The target is a DUF4440 domain-containing protein from Pseudomonadota.

Target sequence: MVHSYQQNKSDTISTIVEAVNVEALQDALALRRNVFIQGYLSQDFKAIETTLADNFRFVNGKAIHTRDSWHEILHNLWQSRDWQSQPLLPDRVRYHFFSLTECMITLYYKHEPTANVMQELWMQDDSVCYMRYGA

Starting minibinder: MEGELDVEFYDRVQELAEELLEENPVETLEDAEKVINELVKRIKEEFPELKNLERYANIFAKIYVENGRDGLIPFFQFVSLIYQESKEKQ

In silico complex, binder last:
């Protein structure tokens, strides 16, 4: 709605249909992301892997991790006495669709002074979403 | 299997961003879009192996307007990752 809400019902209907399509894509992506989260909480990397792209990369500070090196990090974390099975809940989650097949998810944690914004890039392959990039 | 971001590249991108933001104060989303798109242009001029960065500019402009400087750290990391991957293909 640029500067007038009532200028064209056809445009309004088209906008509503597009918004519904994006909402459906967002819901589907959230389900895939839940598989990732439940795998993390259950210490189940095989489940996590089903949500990762073949060329997945994770960036932590200056470090770049592949699937295998990130698996080692998770394994060590899961073995540590600092491990908590409770999810870290972001204060806000934003979906930024580049297209119907590419979405950047931004996670906001206002109580974390050093890492208060994190991002996940998700991409579709044959109508299934995979995480391509995490930071 | 793991690696590190190219620190010189990361620092250069950050340097370019700081110069542009000093010259072009951002108050609106339009301001941020102009600055981040110019930043991407300058990065591509210095590092021509980087492709398709412009598609991300407007999303990061939105993040910057919402979160200020903290919102640029993921941009620096993201562009640095793309740069690292472009070097591996060459």

All structures and binding effects here are model predictions, and experiments might show otherwise.

The first candidate makes L5I, A61F and F78E in the starting design, our initial reference. L5 touches target V59, K62 and I64, A61 has no steady partner, and F78 rests on target M104 and Y133. Relative to the reference, these mutations are predicted to be detrimental to binding. I5 loses target V59, F61 finds no partner, and E78 only grazes the surface. A carboxylate probably suits the ring's nonpolar site poorly, although the three effects cannot be separated.

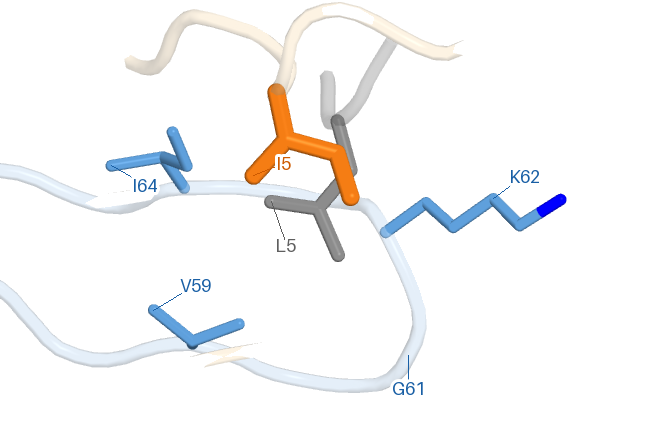
L5I is shown with the old side chain gray, the new one orange, and target V59, G61, K62 and I64 blue. Throughout, dashed lines are the polar contacts of just the one model drawn; a bond that most other predictions lack is treated as absent in the text.

V7Y enlarges a helix 1 residue that brushes target K62. With it in place, predicted binding is about the same as for the reference. The tyrosine lies against that lysine, but binder Q84 leaves target I64, perhaps offsetting any gain.

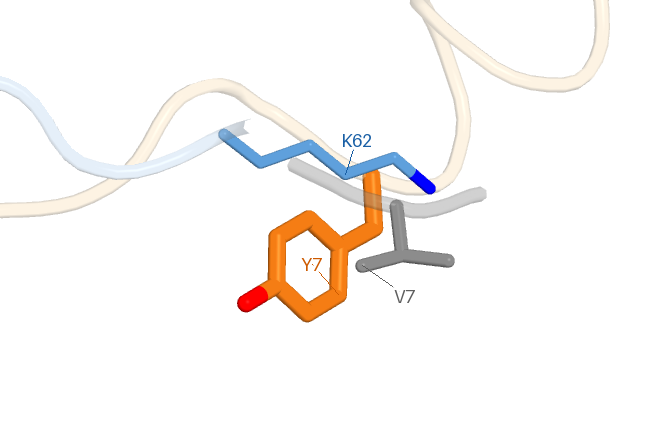
V7Y is shown beside target K62.

Q77A, F78E and L81E all alter helix 4. Q77 touches target V59 and hydrogen-bonds to the target backbone at G61, F78 covers target M104 and Y133, and L81 meets target R57, V59, I64 and Y133. If these mutations are applied, binding is expected to fall sharply. The binder cannot be placed reliably, so its new contacts are unknown. Putting two charges on a largely hydrophobic face is a plausible cause.

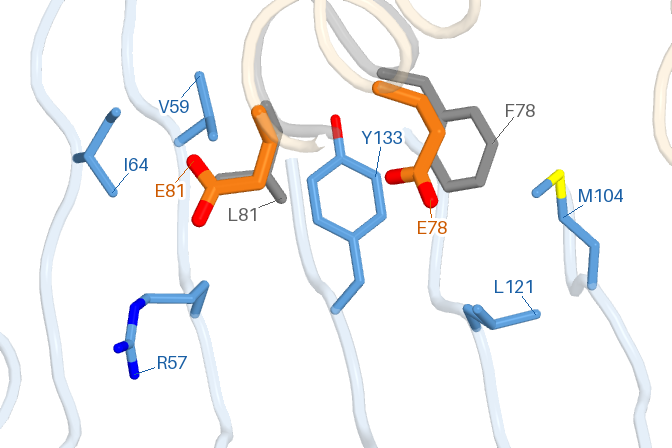
F78E and L81E are laid onto the reference pose near target R57, V59, I64, M104, L121 and Y133.

R55H and E85I replace the salt-bridge partners of target E102 and R132, while P74I replaces a proline against target Q119. This candidate is modelled as about as effective a binder as the reference. H55 meets target F98, I74 adds target V117, and I85 skims target R132. These contacts, with a new bridge from binder E88 to target R57, may compensate for the lost charge pairs.

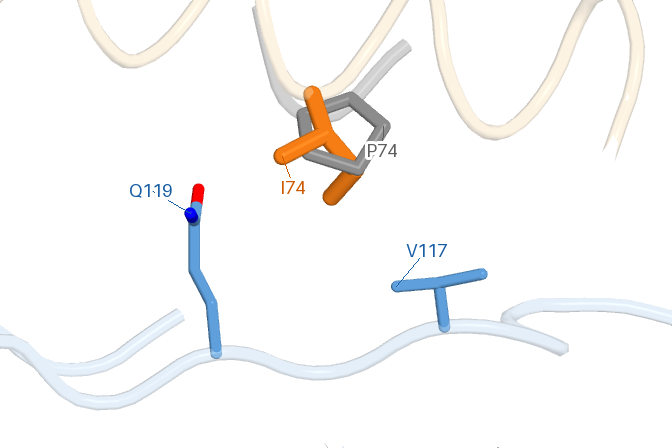
P74I is shown with target V117 and Q119.

I59V shortens a helix 3 side chain lying on target H96 and F98. The mutation is predicted to benefit binding, and this candidate becomes the reference. Valine keeps both partners, so the contacts do not explain the gain.

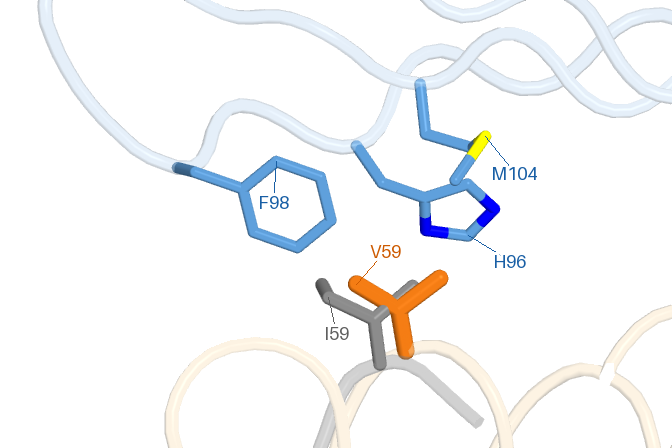
I59V is shown with target H96, F98 and M104.

D11Y replaces a helix 1 aspartate that forms a salt bridge with target K62. With it in place, computed binding is about level with the reference. The tyrosine lies along the same lysine and hydrogen-bonds to it, apparently an even exchange.

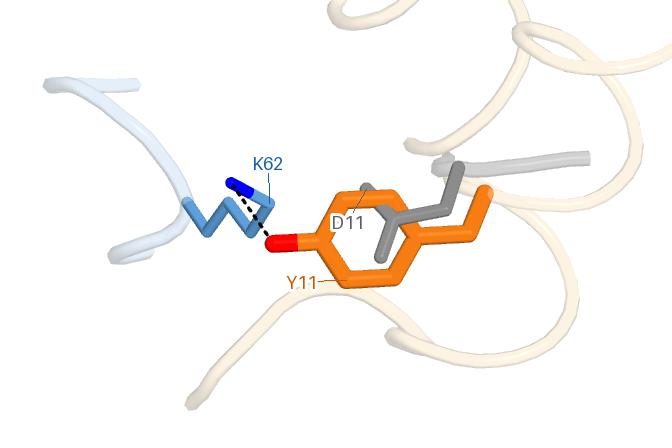
D11Y is shown beside target K62.

Next come E4W, F60T and L81E. E4 grazes target K62, A63 and I64, F60 touches target Q119, and L81 sits among target R57, V59, I64 and Y133. If all three are applied, binding is predicted to stay flat. W4 rests on target K62 and A63, while T60 loses steady contact. E81 gives up target I64 but pairs with target R132, which may be why a charge is tolerable here. In hindsight, L81E alone seems unlikely to explain the third candidate's large loss.

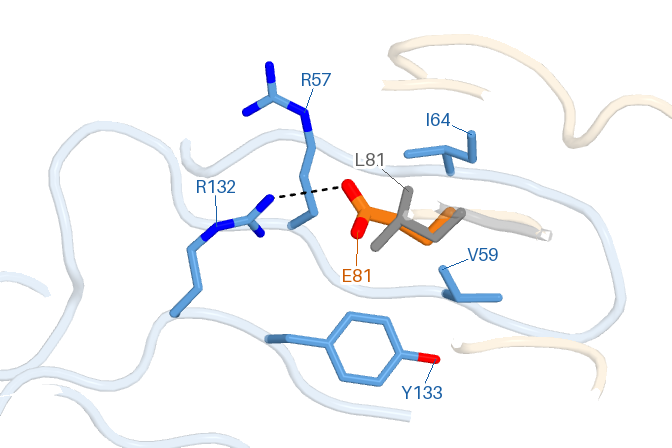
L81E is shown among target R57, V59, I64, R132 and Y133.

E4L, L5I and F78L change the lightly engaged E4, the leucine on target K62 and I64, and the ring on target M104, L121 and Y133. As a variant of the reference, this is a weaker predicted binder. L4 touches target A63 and I5 keeps its partners, but L78 hardly reaches the surface, and binder N67 and P74 lose target V117. Leucine may underfill the aromatic site, although L5I again confounds the comparison.

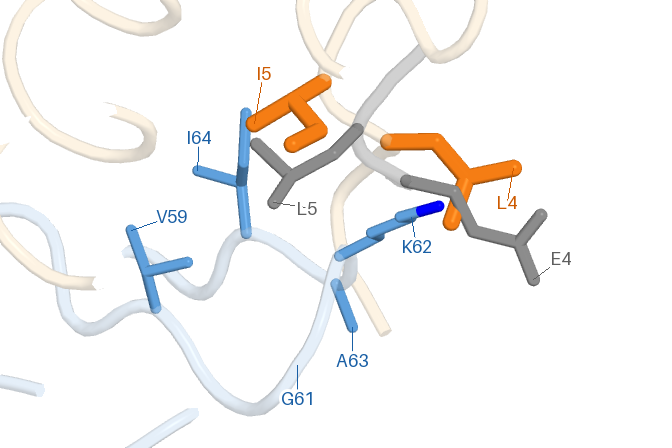
L5I and E4L are shown with target V59, G61, K62, A63 and I64.

L5V, R55E and D70E alter that same L5, the arginine paired with target E102, and an aspartate brushing target A115. Together they are predicted to be detrimental to binding. V5 preserves the leucine's contacts, E70 has no steady partner, and E55 loses the salt bridge. Since histidine was tolerated at 55, repulsion from target E102 is a more plausible cause than the missing bridge alone. The β-branched valine may also contribute.

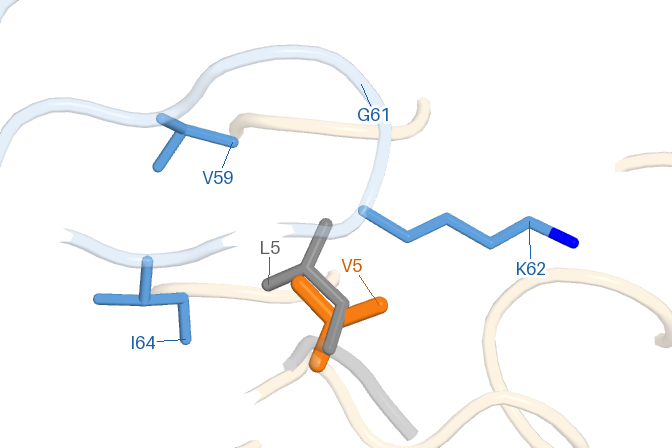
L5V is shown with target V59, G61, K62 and I64.

L5M, V59M and F60S replace residues touching target K62 and I64, H96 and F98, and Q119, respectively. With them in place, modelled binding is about unchanged. M5 keeps its partners and S60 disengages, while binder M59 and Y56 both reach target M104. That added packing may make up for the missing ring.

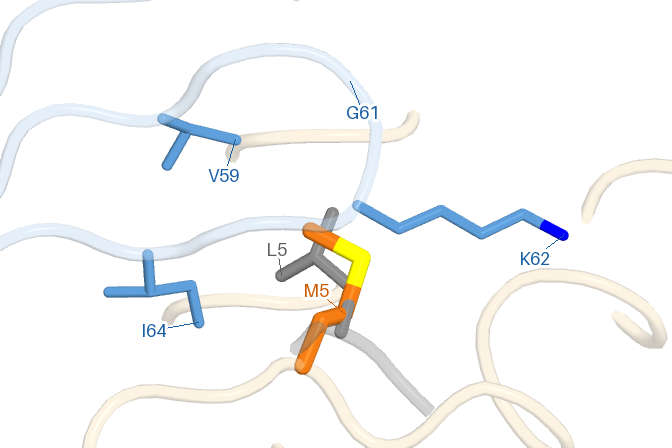
L5M is shown with target V59, G61, K62 and I64.

Consider G3V, R55H and E66Y. G3 pairs backbone to backbone with target I64, R55 bridges to target E102, and E66 bridges to target R94 and hydrogen-bonds to target Y108. If these mutations are applied, predicted binding goes down. V3 keeps the backbone bond, H55 meets target F98, and Y66 lies on target R92, Y108 and K110. Packing may not repay the lost polar interactions, or valine may strain the strand.

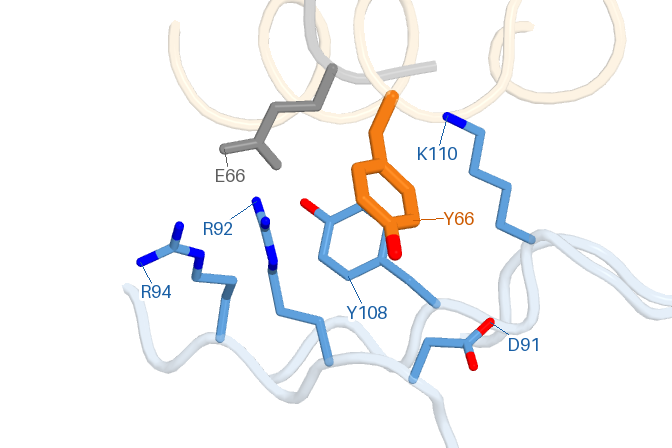
E66Y is shown among target R92, R94, Y108 and K110.

M1H, L5K and D70I change a methionine on target H65, the leucine on target K62 and I64, and the aspartate near target A115. The candidate is predicted to bind about as well as the reference. H1 and K5 disengage and binder G3 loses its backbone bond, but I70 settles against target Y108, A115, N116 and V117. Gains at helix 4 seem to balance losses at the N-terminus.

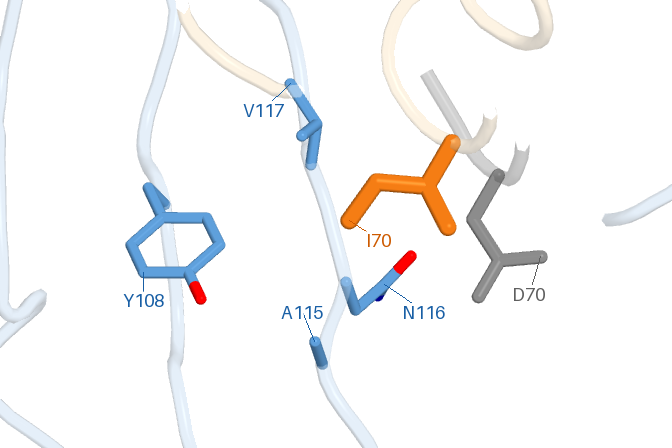
D70I is shown with target Y108, A115, N116 and V117.

The next mutations are Y10E, P74I and Q77L. Y10 leans on target K62, P74 on target V117 and Q119, and Q77 meets target V59 and G61. The set is predicted to be beneficial for binding and joins I59V in the reference. E10 forms a salt bridge with target K62, taking over from binder D11. I74 extends to target T106 and Y108, and L77 moves onto target Q119 and A135. Broader nonpolar coverage of the target's strands probably helps, though P74I brought no net gain in its earlier combination.

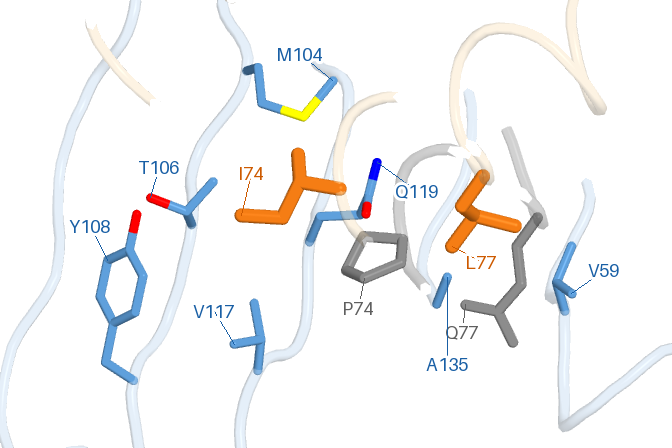
P74I and Q77L are shown with target V59, T106, Y108, V117, Q119 and A135.

V7P, E10Y and L77Q alter a valine without steady contacts, the glutamate paired with target K62, and the leucine on target Q119 and A135. With them in place, computed binding is weaker than for the reference. Y10 and Q77 resume their former contacts, P7 makes none, and I74 loses target T106. This suggests that E10, L77 or both matter, although proline could also disturb helix 1.

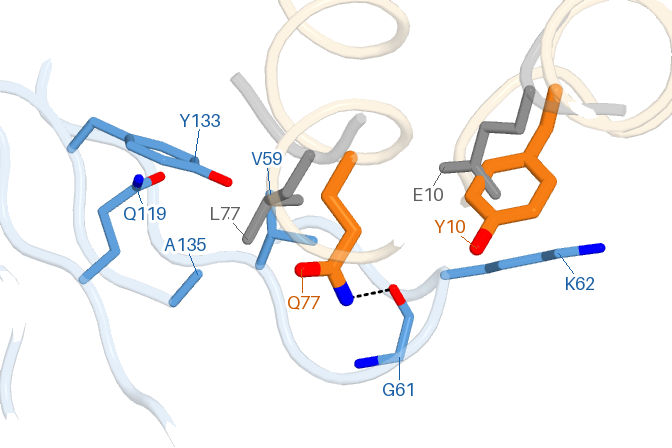
L77Q and E10Y are shown with target V59, G61, K62, Q119, Y133 and A135.

I63N changes a helix 3 residue resting on target H96. If it is applied, binding is expected to drop steeply. N63 only skims target T106, Y108 and Q119, binder F60 leaves target F98, and binder N67 loses its hydrogen bonds to target R92 and Y108. The loss belongs to this mutation alone, and suggests that the hydrophobic isoleucine seats the helix so that its neighbours can engage.

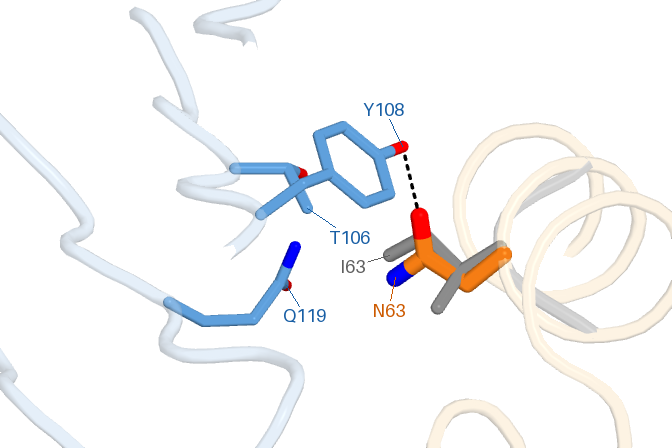
I63N is shown near target T106, Y108 and Q119, with the old binder laid onto the new pose.

E10Y, I63N and L77Q together replace the partners of target K62, H96, Q119 and A135. As a variant of the reference, this is a weaker predicted binder. The pose shifts, Y10 and Q77 regain their old contacts, N63 makes only glancing ones, and binder N67 again loses its hydrogen bonds. The penalty is smaller than for I63N alone, perhaps because the shifted pose accommodates asparagine better.

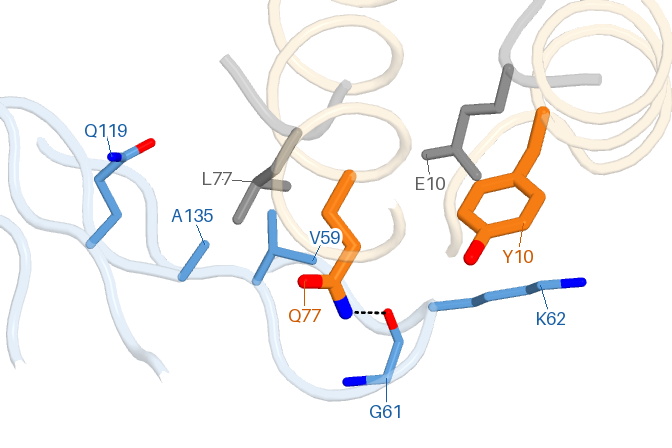
L77Q and E10Y are shown with target V59, G61, K62, Q119 and A135.

The best candidate overall carries Y10E, I59V, P74I and Q77L, and its predicted binding is far better than that of the start.

Final sequence: MEGELDVEFEDRVQELAEELLEENPVETLEDAEKVINELVKRIKEEFPELKNLERYANVFAKIYVENGRDGLIIFFLFVSLIYQESKEKQ

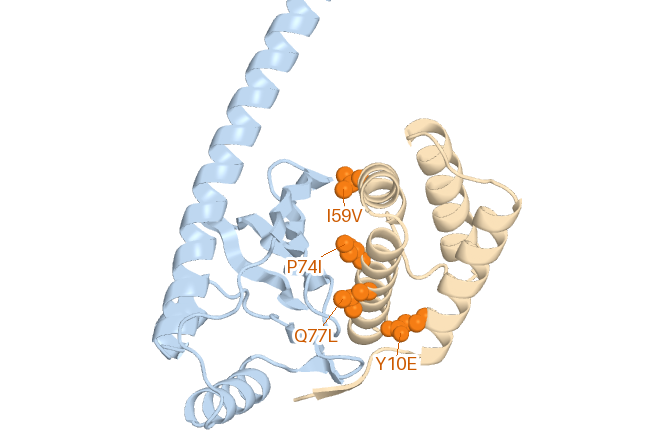
The final complex shows the target in pale blue and the binder in pale orange, with side chains that differ from the start as orange spheres.

Against this target, the predictions favor a hydrophobic face on helices 3 and 4 laid across the target's strands. The clearest evidence is for valine over isoleucine at binder position 59, beside target H96 and F98, and isoleucine over asparagine at 63. Combined mutations support phenylalanine at 78 against target M104, L121 and Y133, with aliphatic residues at 74 and 77 around target Q119.

Around this face, the favored design pairs binder E10, R55 and E85 with target K62, E102 and R132, hydrogen-bonds N67 to target R92 and Y108, and joins the backbones of G3 and L5 to target I64 and K62. Several of these outer contacts appear exchangeable for packing elsewhere. Above all, the predictions advise against asparagine at 63. Less certainly, they disfavor a charged or smaller residue at 78, an acid at 55 and β-branching at 5.